Interviewer: The target is the ferrous iron transporter FeoA-like domain-containing protein from Actinomycetota.

Target sequence: MQDETRDICREDCEEAMEALYRFERDGRTATLSDLMQEPDLDGRPVADIVMELALNGQVELSGDSVSLTPRGRDIGHRIYSRHILAERLLRALGLRESCAHEEACRMEHILDDEAVAEATKRLDRFETMLDSGVQRLADASPGEYHVAFLATGRTQRRRLEDMGIGQGAQLRVWRKQPRGPVEVEAHGARLALGRGVATKILVAPHLNSNSDTQLDS

Starting minibinder sequence: MSFFDDSVFSKKQQKKLGEILEKKAEEALKEGKLDPKGVFKFAESLFILNFSGDLIDAMLRILFEF

A model of the two together, with the target as the first chain:
């Protein structure tokens, strides 16, 4: 009969800290009863978890209330940031909000804070870059571009790089048919790229100090 | 720009993340819940985070089945 009380694990503590951070962010103070009702803490030994967090100086107990200490708030912020990043990745995959939240809780415990901060920064920069004109080659109008990156597998990426279509390479889009191949020029060689491949090649306009965006025909 | 040079995640983290994401993508595909545009956006995110080619290959395999 060893299963009636289980050891508290890191995941248990992190789920509770994330919940407490959410309460605080929403302007609310959690009670122990509130935490016991949290879906993400279902089946976890909440009272034991809260005592462990208190012993570690991460929370304070006042009557029924459980609140973050300054140290606990810093830890809770980092855990919450991991959850948000995991949700962001899953939603990019196209999962519905309820499914993304549940799976995000499983993922957040394998992430570390430095990786999360860097990942968030890169994704934010990418979204800013999309606002500045990065697009799929398949959608690009005739004109001058450079390859921002290749959303292809290793084998196809190597083939494209061998053809002169690697990250940073300059491309000229000559002609694009609505349903046909995309015709490009790379390093002086003309290529016809299938639409499937062209959807996986991301390009940006030539963004040198030259602000001229007009196309020559 | 060196924005794509280094992986954000360790090889061990990428493996664990890849197993979760691959399994979930396969489940969503079976249930008819995948959005093809979402899969491309996700692959873009993996490249931005400089994930290994193995994970990217796995996701593209799932996409081709879609």
């Amino acid at each position: 009969m060893q299963d009636e009380t289980r050891d508290i694990c890191r995941e248990d503590c992190e789920e509770a800290m994330e919940a407490l951070y959410r309460f605080e962010r929403d302007g609310r103070t959690a009670t122990l009863s509130d935490l016991m009702q949290e879906p993400d803490l279902d089946g976890r030994p909440v009272a034991d978890i809260v005592m462990e967090l208190a012993l570690n100086g991460q929370v304070e107990l006042s009557g029924d209330s459980v609140s973050l200490t300054p140290r606990g708030r810093d830890i809770g912020h980092r855990i919450y940031s991991r959850h948000i990043l995991a949700e962001r990745l899953l939603r990019a995959l196209g999962l519905r909000e309820s499914c993304a939240h549940e799976e995000a809780c499983r993922m957040e415990h394998i992430l570390d804070d430095e990786a999360v901060a860097e990942a968030t920064k890169r994704l934010d920069r990418f979204e800013t870059m999309l606002d500045s004109g990065v697009q799929r080659l398949a959608d690009a109008s005739p004109g001058e571009y450079h390859v921002a990156f290749l959303a292809t597998g290793r084998t196809q990426r190597r083939r494209l790089e061998d053809m002169g279509i690697g990250q940073g390479a300059q491309l000229r889009v000559w002609r694009k048919q609505p349903r046909g191949p995309v015709e490009v020029e790379a390093h002086g060689a003309r290529l016809a790229l299938g639409r499937g491949v062209a959807t996986k090649i991301l390009v940006a306009p030539h963004l040198n100090s030259n602000s001229d965006t007009q196309l020559d025909s | 720009m060196s924005f794509f040079d280094d992986s954000v995640f360790s090889k061990k983290q990428q493996k664990k993340l890849g197993e979760i994401l691959e399994k979930k993508a396969e489940e969503a595909l079976k249930e008819g819940k995948l959005d093809p545009k979402g899969v491309f956006k996700f692959a873009e995110s993996l490249f931005i985070l400089n994930f290994s080619g193995d994970l990217i290959d796995a996701m593209l395999r799932i996409l081709f089945e879609f």

Designer: Every structure and change in binding discussed here is predicted, not measured.

Interviewer: The first mutant changes the binder's L to M at position 17, in helix 1, and L to E at position 49, in helix 2. Is that a gain-of-affinity pair?

Designer: Neither leucine has contacts to report, since the starting design cannot be placed reliably on the target. And no, the pair reduces predicted affinity. The mutant has no reliable placement either, so contacts offer no explanation. The starting design remains the reference, our best so far.

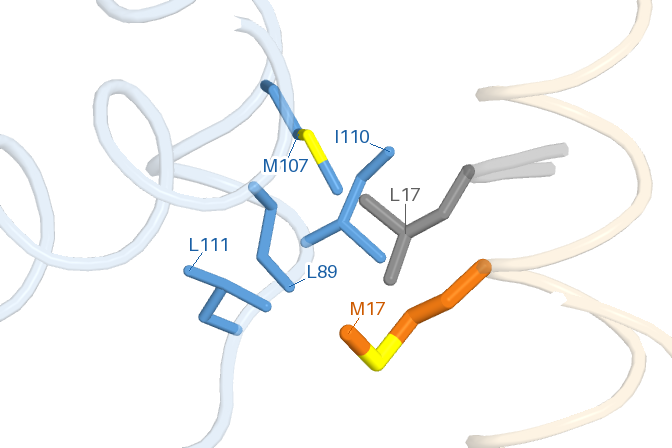
L to M at binder position 17 near target L89, M107, I110 and L111, with the old side chain gray, the new one orange and target residues blue. Only one of the repeated predictions is pictured each time, with dashes for its possible hydrogen bonds; the text goes by what most predictions agree on, which may be fewer bonds.

Interviewer: Take D to G at loop position 5 with F to V at position 40, in helix 2, again with no known contacts. Do they render the binder less effective?

Designer: No, it is predicted to bind more effectively. A pose emerges, with V40 against target R136 and T199, and G5 grazing target R122. A more flexible loop or a smaller side chain at 40 may let the binder settle, but I can't separate the two. This becomes the reference.

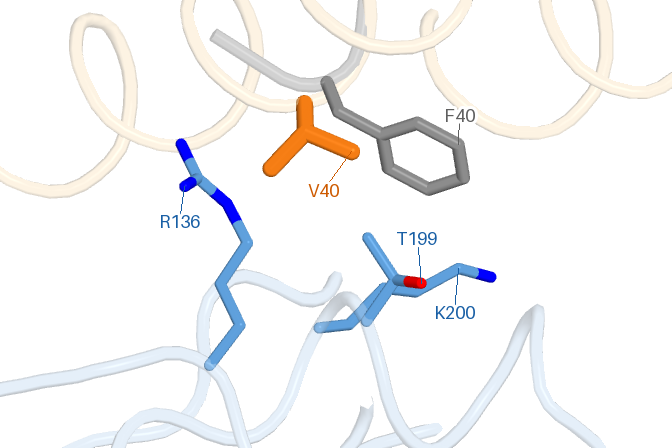
F to V at binder position 40, with target R136, T199 and K200.

Interviewer: Binder V8, in a loop, rests against target A115, E118, A119 and R122. Is binding impaired by V to Y at position 8?

Designer: Yes, severely in the prediction, and the pose becomes uncertain. Valine lies against a helix face containing small alanines, where a large aromatic ring probably lacks room. V8 stays.

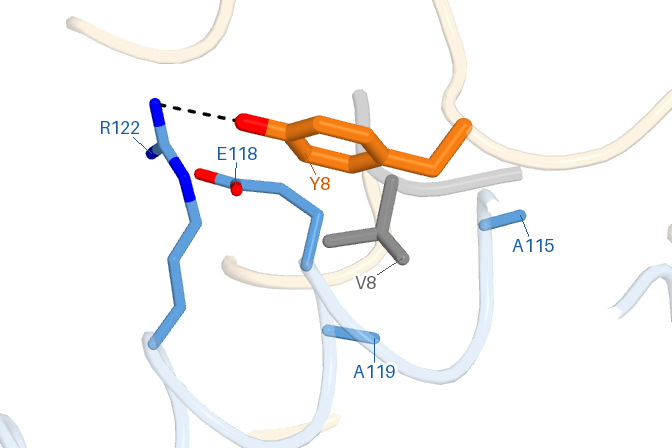
V to Y at binder position 8, with target A115, E118, A119 and R122.

Interviewer: In helix 2, binder I48 packs against target R122, L123 and F126, with a backbone hydrogen bond to R122. Would I to D at position 48 be worth keeping?

Designer: No, predicted binding declines sharply, and no dependable pose remains. Aspartate would bury a charge against leucine and phenylalanine, a cost the nearby arginine apparently cannot repay. The reference stands.

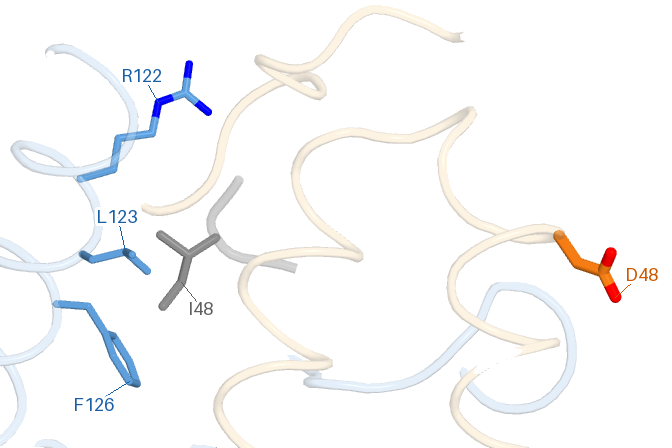
I to D at binder position 48, overlaid on the earlier pose, with target R122, L123 and F126.

Interviewer: Back to V8 and its patch around target A115 and A119. Tell me plainly whether V to N at position 8 helps or harms.

Designer: It harms predicted binding greatly, leaving the binder without a clear placement. Asparagine is close to valine in size but polar. Taken with tyrosine, that suggests the site wants something both compact and nonpolar, so valine stays.

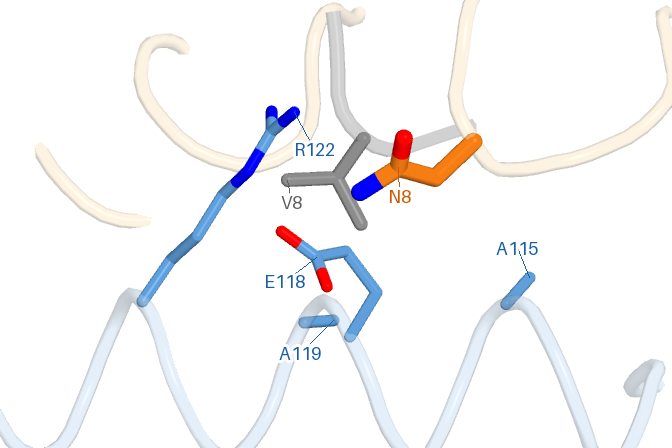
V to N at binder position 8, with target A115, E118, A119 and R122.

Interviewer: Binder F4, in a loop, touches target R122, F126 and M129, with a backbone hydrogen bond to R122. Q13, in helix 1, packs against target I110 and hydrogen-bonds to its backbone and to D112. Do F to E at position 4 and Q to M at position 13 together gain affinity?

Designer: No, they reduce computed affinity, and the pose is no longer trustworthy. Glutamate puts a charge where a ring was packing, while methionine cannot replace glutamine's hydrogen bonds. Either could be responsible, and neither is kept.

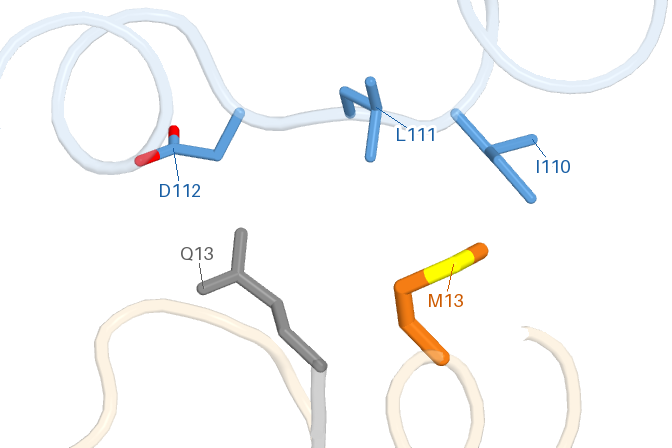
Q to M at binder position 13, with target I110, L111 and D112.

Interviewer: Binder I48 lies on target R122, L123 and F126, while L60, in helix 3, only brushes target A151, T152, G153 and K200. Do I to V at position 48 and L to E at position 60 make the binder less effective?

Designer: No, the model finds it more effective. V48 preserves isoleucine's contacts, staying nonpolar where aspartate was not. E60 hydrogen-bonds to the backbone of target G153 and forms a salt bridge with K200, and binder F3 picks up target F149. The new polar links are a plausible cause, though neither mutation is tested alone. Both enter the reference.

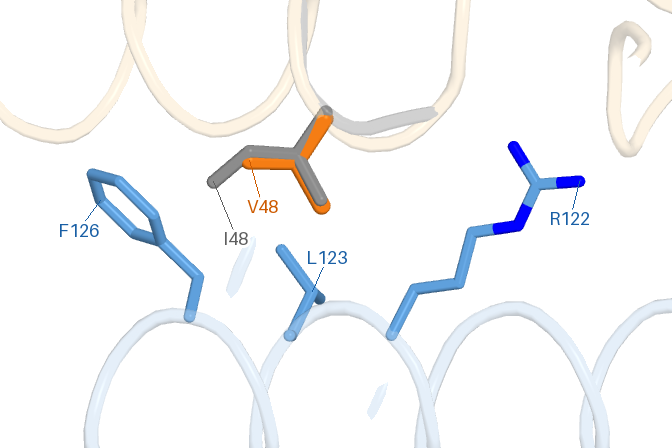
I to V at binder position 48, with target R122, L123 and F126.

Interviewer: Binder L17 now packs against target M107, I110 and L111. Is binding impaired by L to Q at position 17?

Designer: Yes, predicted binding suffers badly, and the pose becomes unreliable. These partners are all hydrophobic, so glutamine's amide would probably give up water without finding replacement hydrogen bonds. Leucine stays.

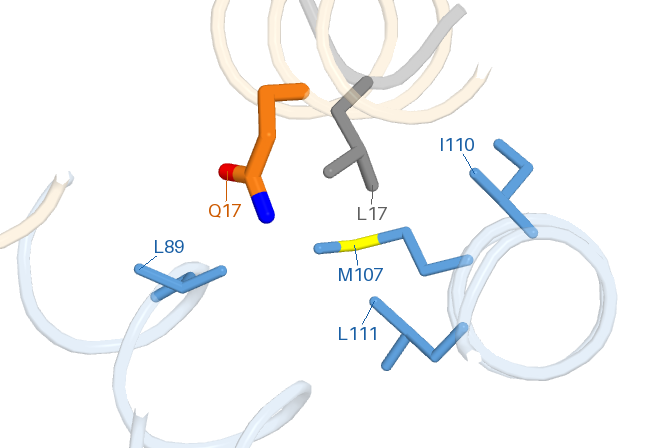
L to Q at binder position 17, overlaid on the earlier pose, with target L89, M107, I110 and L111.

Interviewer: Binder L49 contacts target A119 and L123. If L to Y at position 49 were adopted, would it be worth keeping?

Designer: No, modelled binding falls steeply, with no convincing pose. The site probably suits a medium-sized aliphatic group, and tyrosine adds both bulk and a hydroxyl. The earlier glutamate fits that reading, although it came with another mutation. We keep leucine.

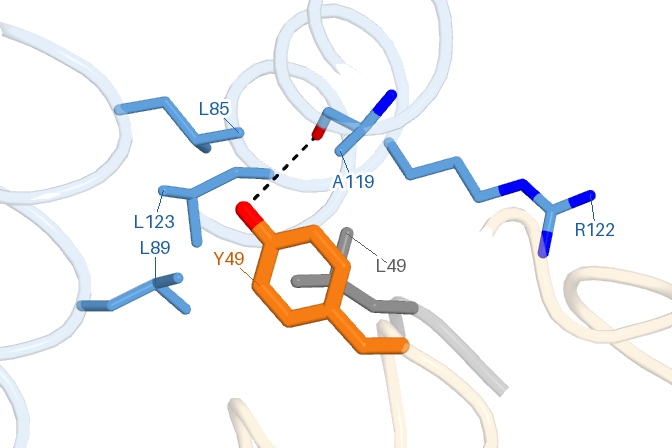
L to Y at binder position 49, with target L85, L89, A119, R122 and L123.

Interviewer: Binder F47, in helix 2, lies against target F149, L150 and A151. Does F to I at position 47 help or harm?

Designer: Neither, really, in the prediction. I47 holds on to target F149 and A151 and trades L150 for T152. Binder E44 gains target A151, while F4 loses target M129. An aromatic ring seems dispensable if the side chain stays hydrophobic, but the reference keeps F47.

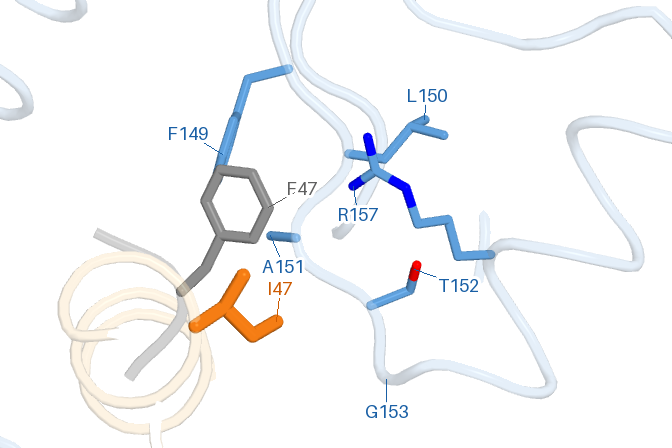
F to I at binder position 47, with target F149, L150, A151 and T152.

Interviewer: Binder F4 currently touches target R122, F126, M129 and F149. Is F to Y at position 4 a gain-of-affinity substitution?

Designer: No, predicted affinity is about unchanged. Y4 shifts to target F149, L150 and R157, hydrogen-bonding to the L150 backbone. Binder F3 takes up target R125 and F126, and F47 reaches target T152. The rearrangement seems to offset what is lost, and the reference stays.

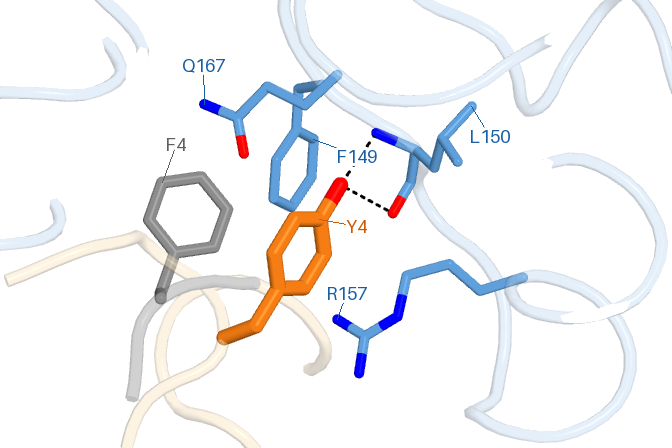
F to Y at binder position 4, with the old binder overlaid on the new pose beside target F149, L150 and R157.

Interviewer: Its loop neighbor F3 packs against target M129 and F149. Does F to P at position 3 render the binder less effective?

Designer: No, it is predicted to be more effective. P3 retains only target F149, so added contact doesn't explain the gain. Proline restricts the backbone and may steady the loop in a useful shape. It joins the reference.

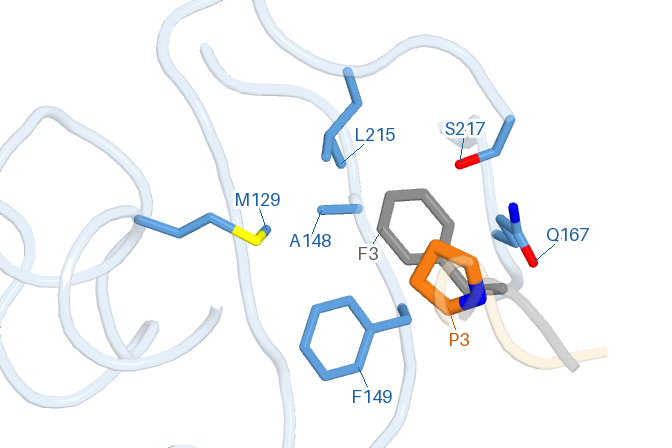
F to P at binder position 3, with target M129, A148 and F149.

Interviewer: Binder S45, in helix 2, makes only glancing contact with target L89 and L123. Is binding impaired by S to I at position 45?

Designer: Yes, it is impaired in the model, even though I45 packs against target L123 and binder F64 gains target K200. The contacts don't account for the loss; perhaps the branched side chain crowds the helix against the target. Serine stays.

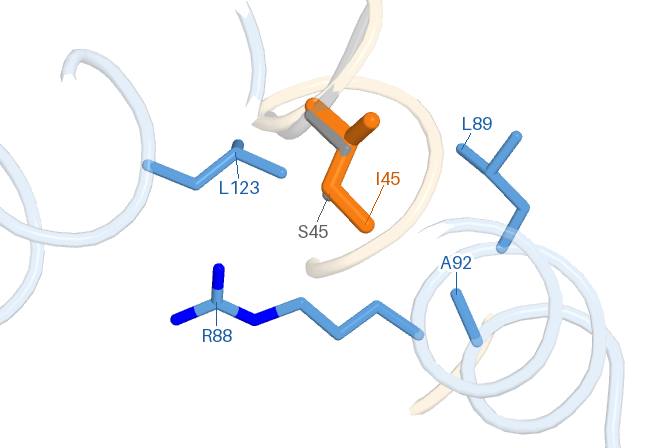
S to I at binder position 45, with target R88, L89, A92 and L123.

Interviewer: Suppose F to Y at position 4 accompanies S to I at position 45. F4 has its usual partners plus a backbone hydrogen bond to target R122, and S45 skims target L89 and L123. Is the combination worth keeping?

Designer: No, predicted binding declines. Y4 holds target R122 but loses F126, M129 and F149. I45 again meets target L123, and F64 target K200. Isoleucine is unfavorable by itself, so tyrosine's share is unclear, but it provides no rescue. Neither is adopted.

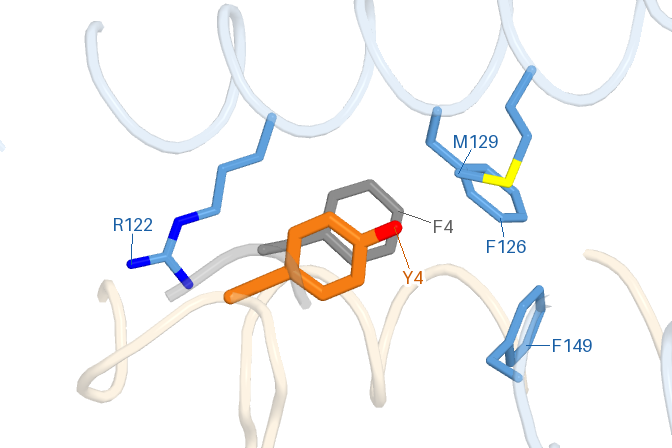
F to Y at binder position 4 in the double mutant, with target R122, F126, M129 and F149.

Interviewer: Binder A43, in helix 2, has no consistent contact with the target. Tell me plainly whether A to I at position 43 helps or harms.

Designer: It helps, by the prediction. I43 itself only grazes target A151, but binder E60 gains a hydrogen bond to target T152, L63 meets target L93, and F64 meets target K200. The effect looks indirect, perhaps through better seating of helix 3. This is the new reference.

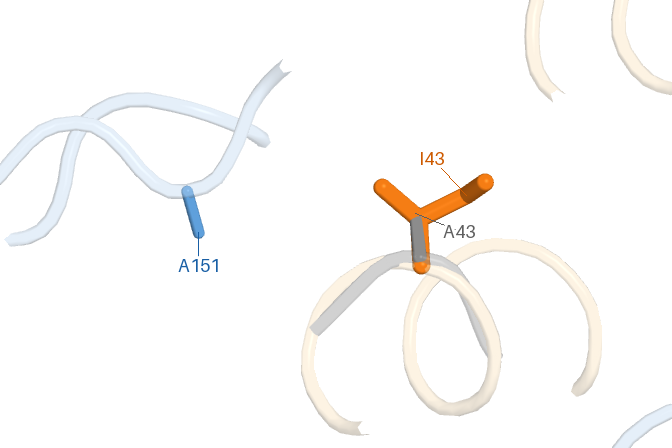
A to I at binder position 43, with target A151.

Interviewer: With P3 and I43 in place, binder F4 still contacts target R122, F126, M129 and F149. Does F to Y at position 4 gain affinity here?

Designer: No, it reduces predicted affinity. Y4 keeps target F149 and the backbone hydrogen bond to R122, but leaves F126 and M129. Binder A25 gains target L93, while I56 and E60 lose their packing and hydrogen bond, respectively, to target T152. Tyrosine leaves the F126 and M129 patch every time, perhaps because of its hydroxyl. The earlier neutral result may have depended on F3 covering F126, which P3 does not. F4 stays.

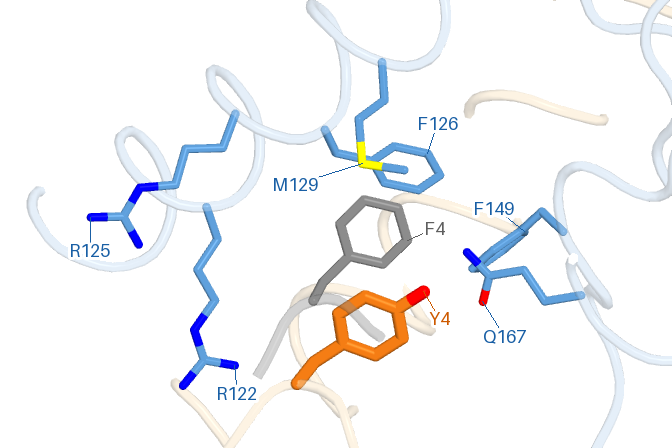
F to Y at binder position 4, with target R122, F126, M129 and F149.

Interviewer: Binder G53, in helix 3, lightly touches target G153 and R154. Does G to D at position 53 make the binder less effective?

Designer: No, it is predicted to be about equally effective. D53 packs against target R154 and forms salt bridges with R154 and R157, but binder D57 loses its packing against target T155. That loss and the cost of drawing charges out of water may cancel the benefit. Glycine stays.

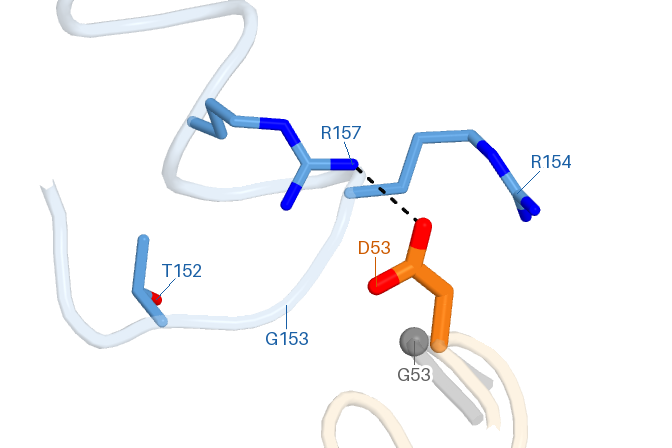
G to D at binder position 53, with target T152, G153, R154 and R157.

Interviewer: Which design comes out best overall?

Designer: The one carrying P3, G5, V40, I43, V48 and E60. It has a confident pose and far better predicted binding than the start.

Final sequence: MSPFGDSVFSKKQQKKLGEILEKKAEEALKEGKLDPKGVVKFIESLFVLNFSGDLIDAMERILFEF

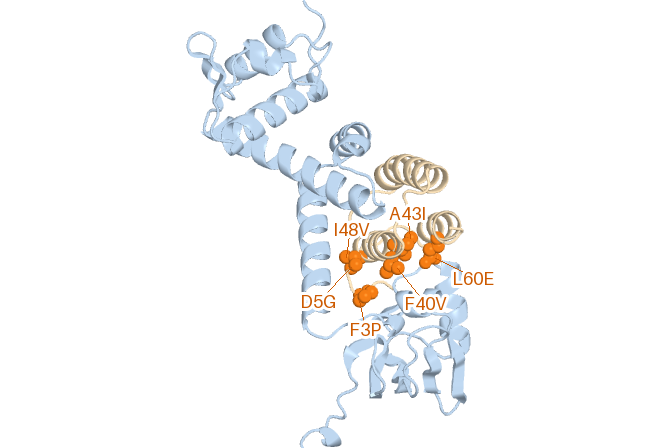
The final complex, with the target pale blue, the binder pale orange and side chains that differ from the start as orange spheres.

Interviewer: So what does this target want from a binder?

Designer: The predictions favor well-fitted nonpolar side chains along its helices: binder V8 against target A115 and A119, L17 against target M107, I110 and L111, and V48 and L49 around target L123. They favor phenylalanine at 4, spanning target F126, M129 and F149, with proline before it. Position 47 accepts phenylalanine or isoleucine, 43 prefers isoleucine to alanine, and serine suits 45 better than isoleucine does.

Polar contacts complete the modelled interface. Binder Q13 bonds to target I110 and D112, while the acidic E44, D54 and E60 pair with target R136, R154 and K200, and D57 bonds to target T155. Their individual contributions are untested, as are those of G5 and V40.

The predictions argue against polar or charged side chains at 8, 17 and 48, and against tyrosine at 8, 49 and, in the final design, 4. They also caution that extra salt bridges, as at 53, need not strengthen binding.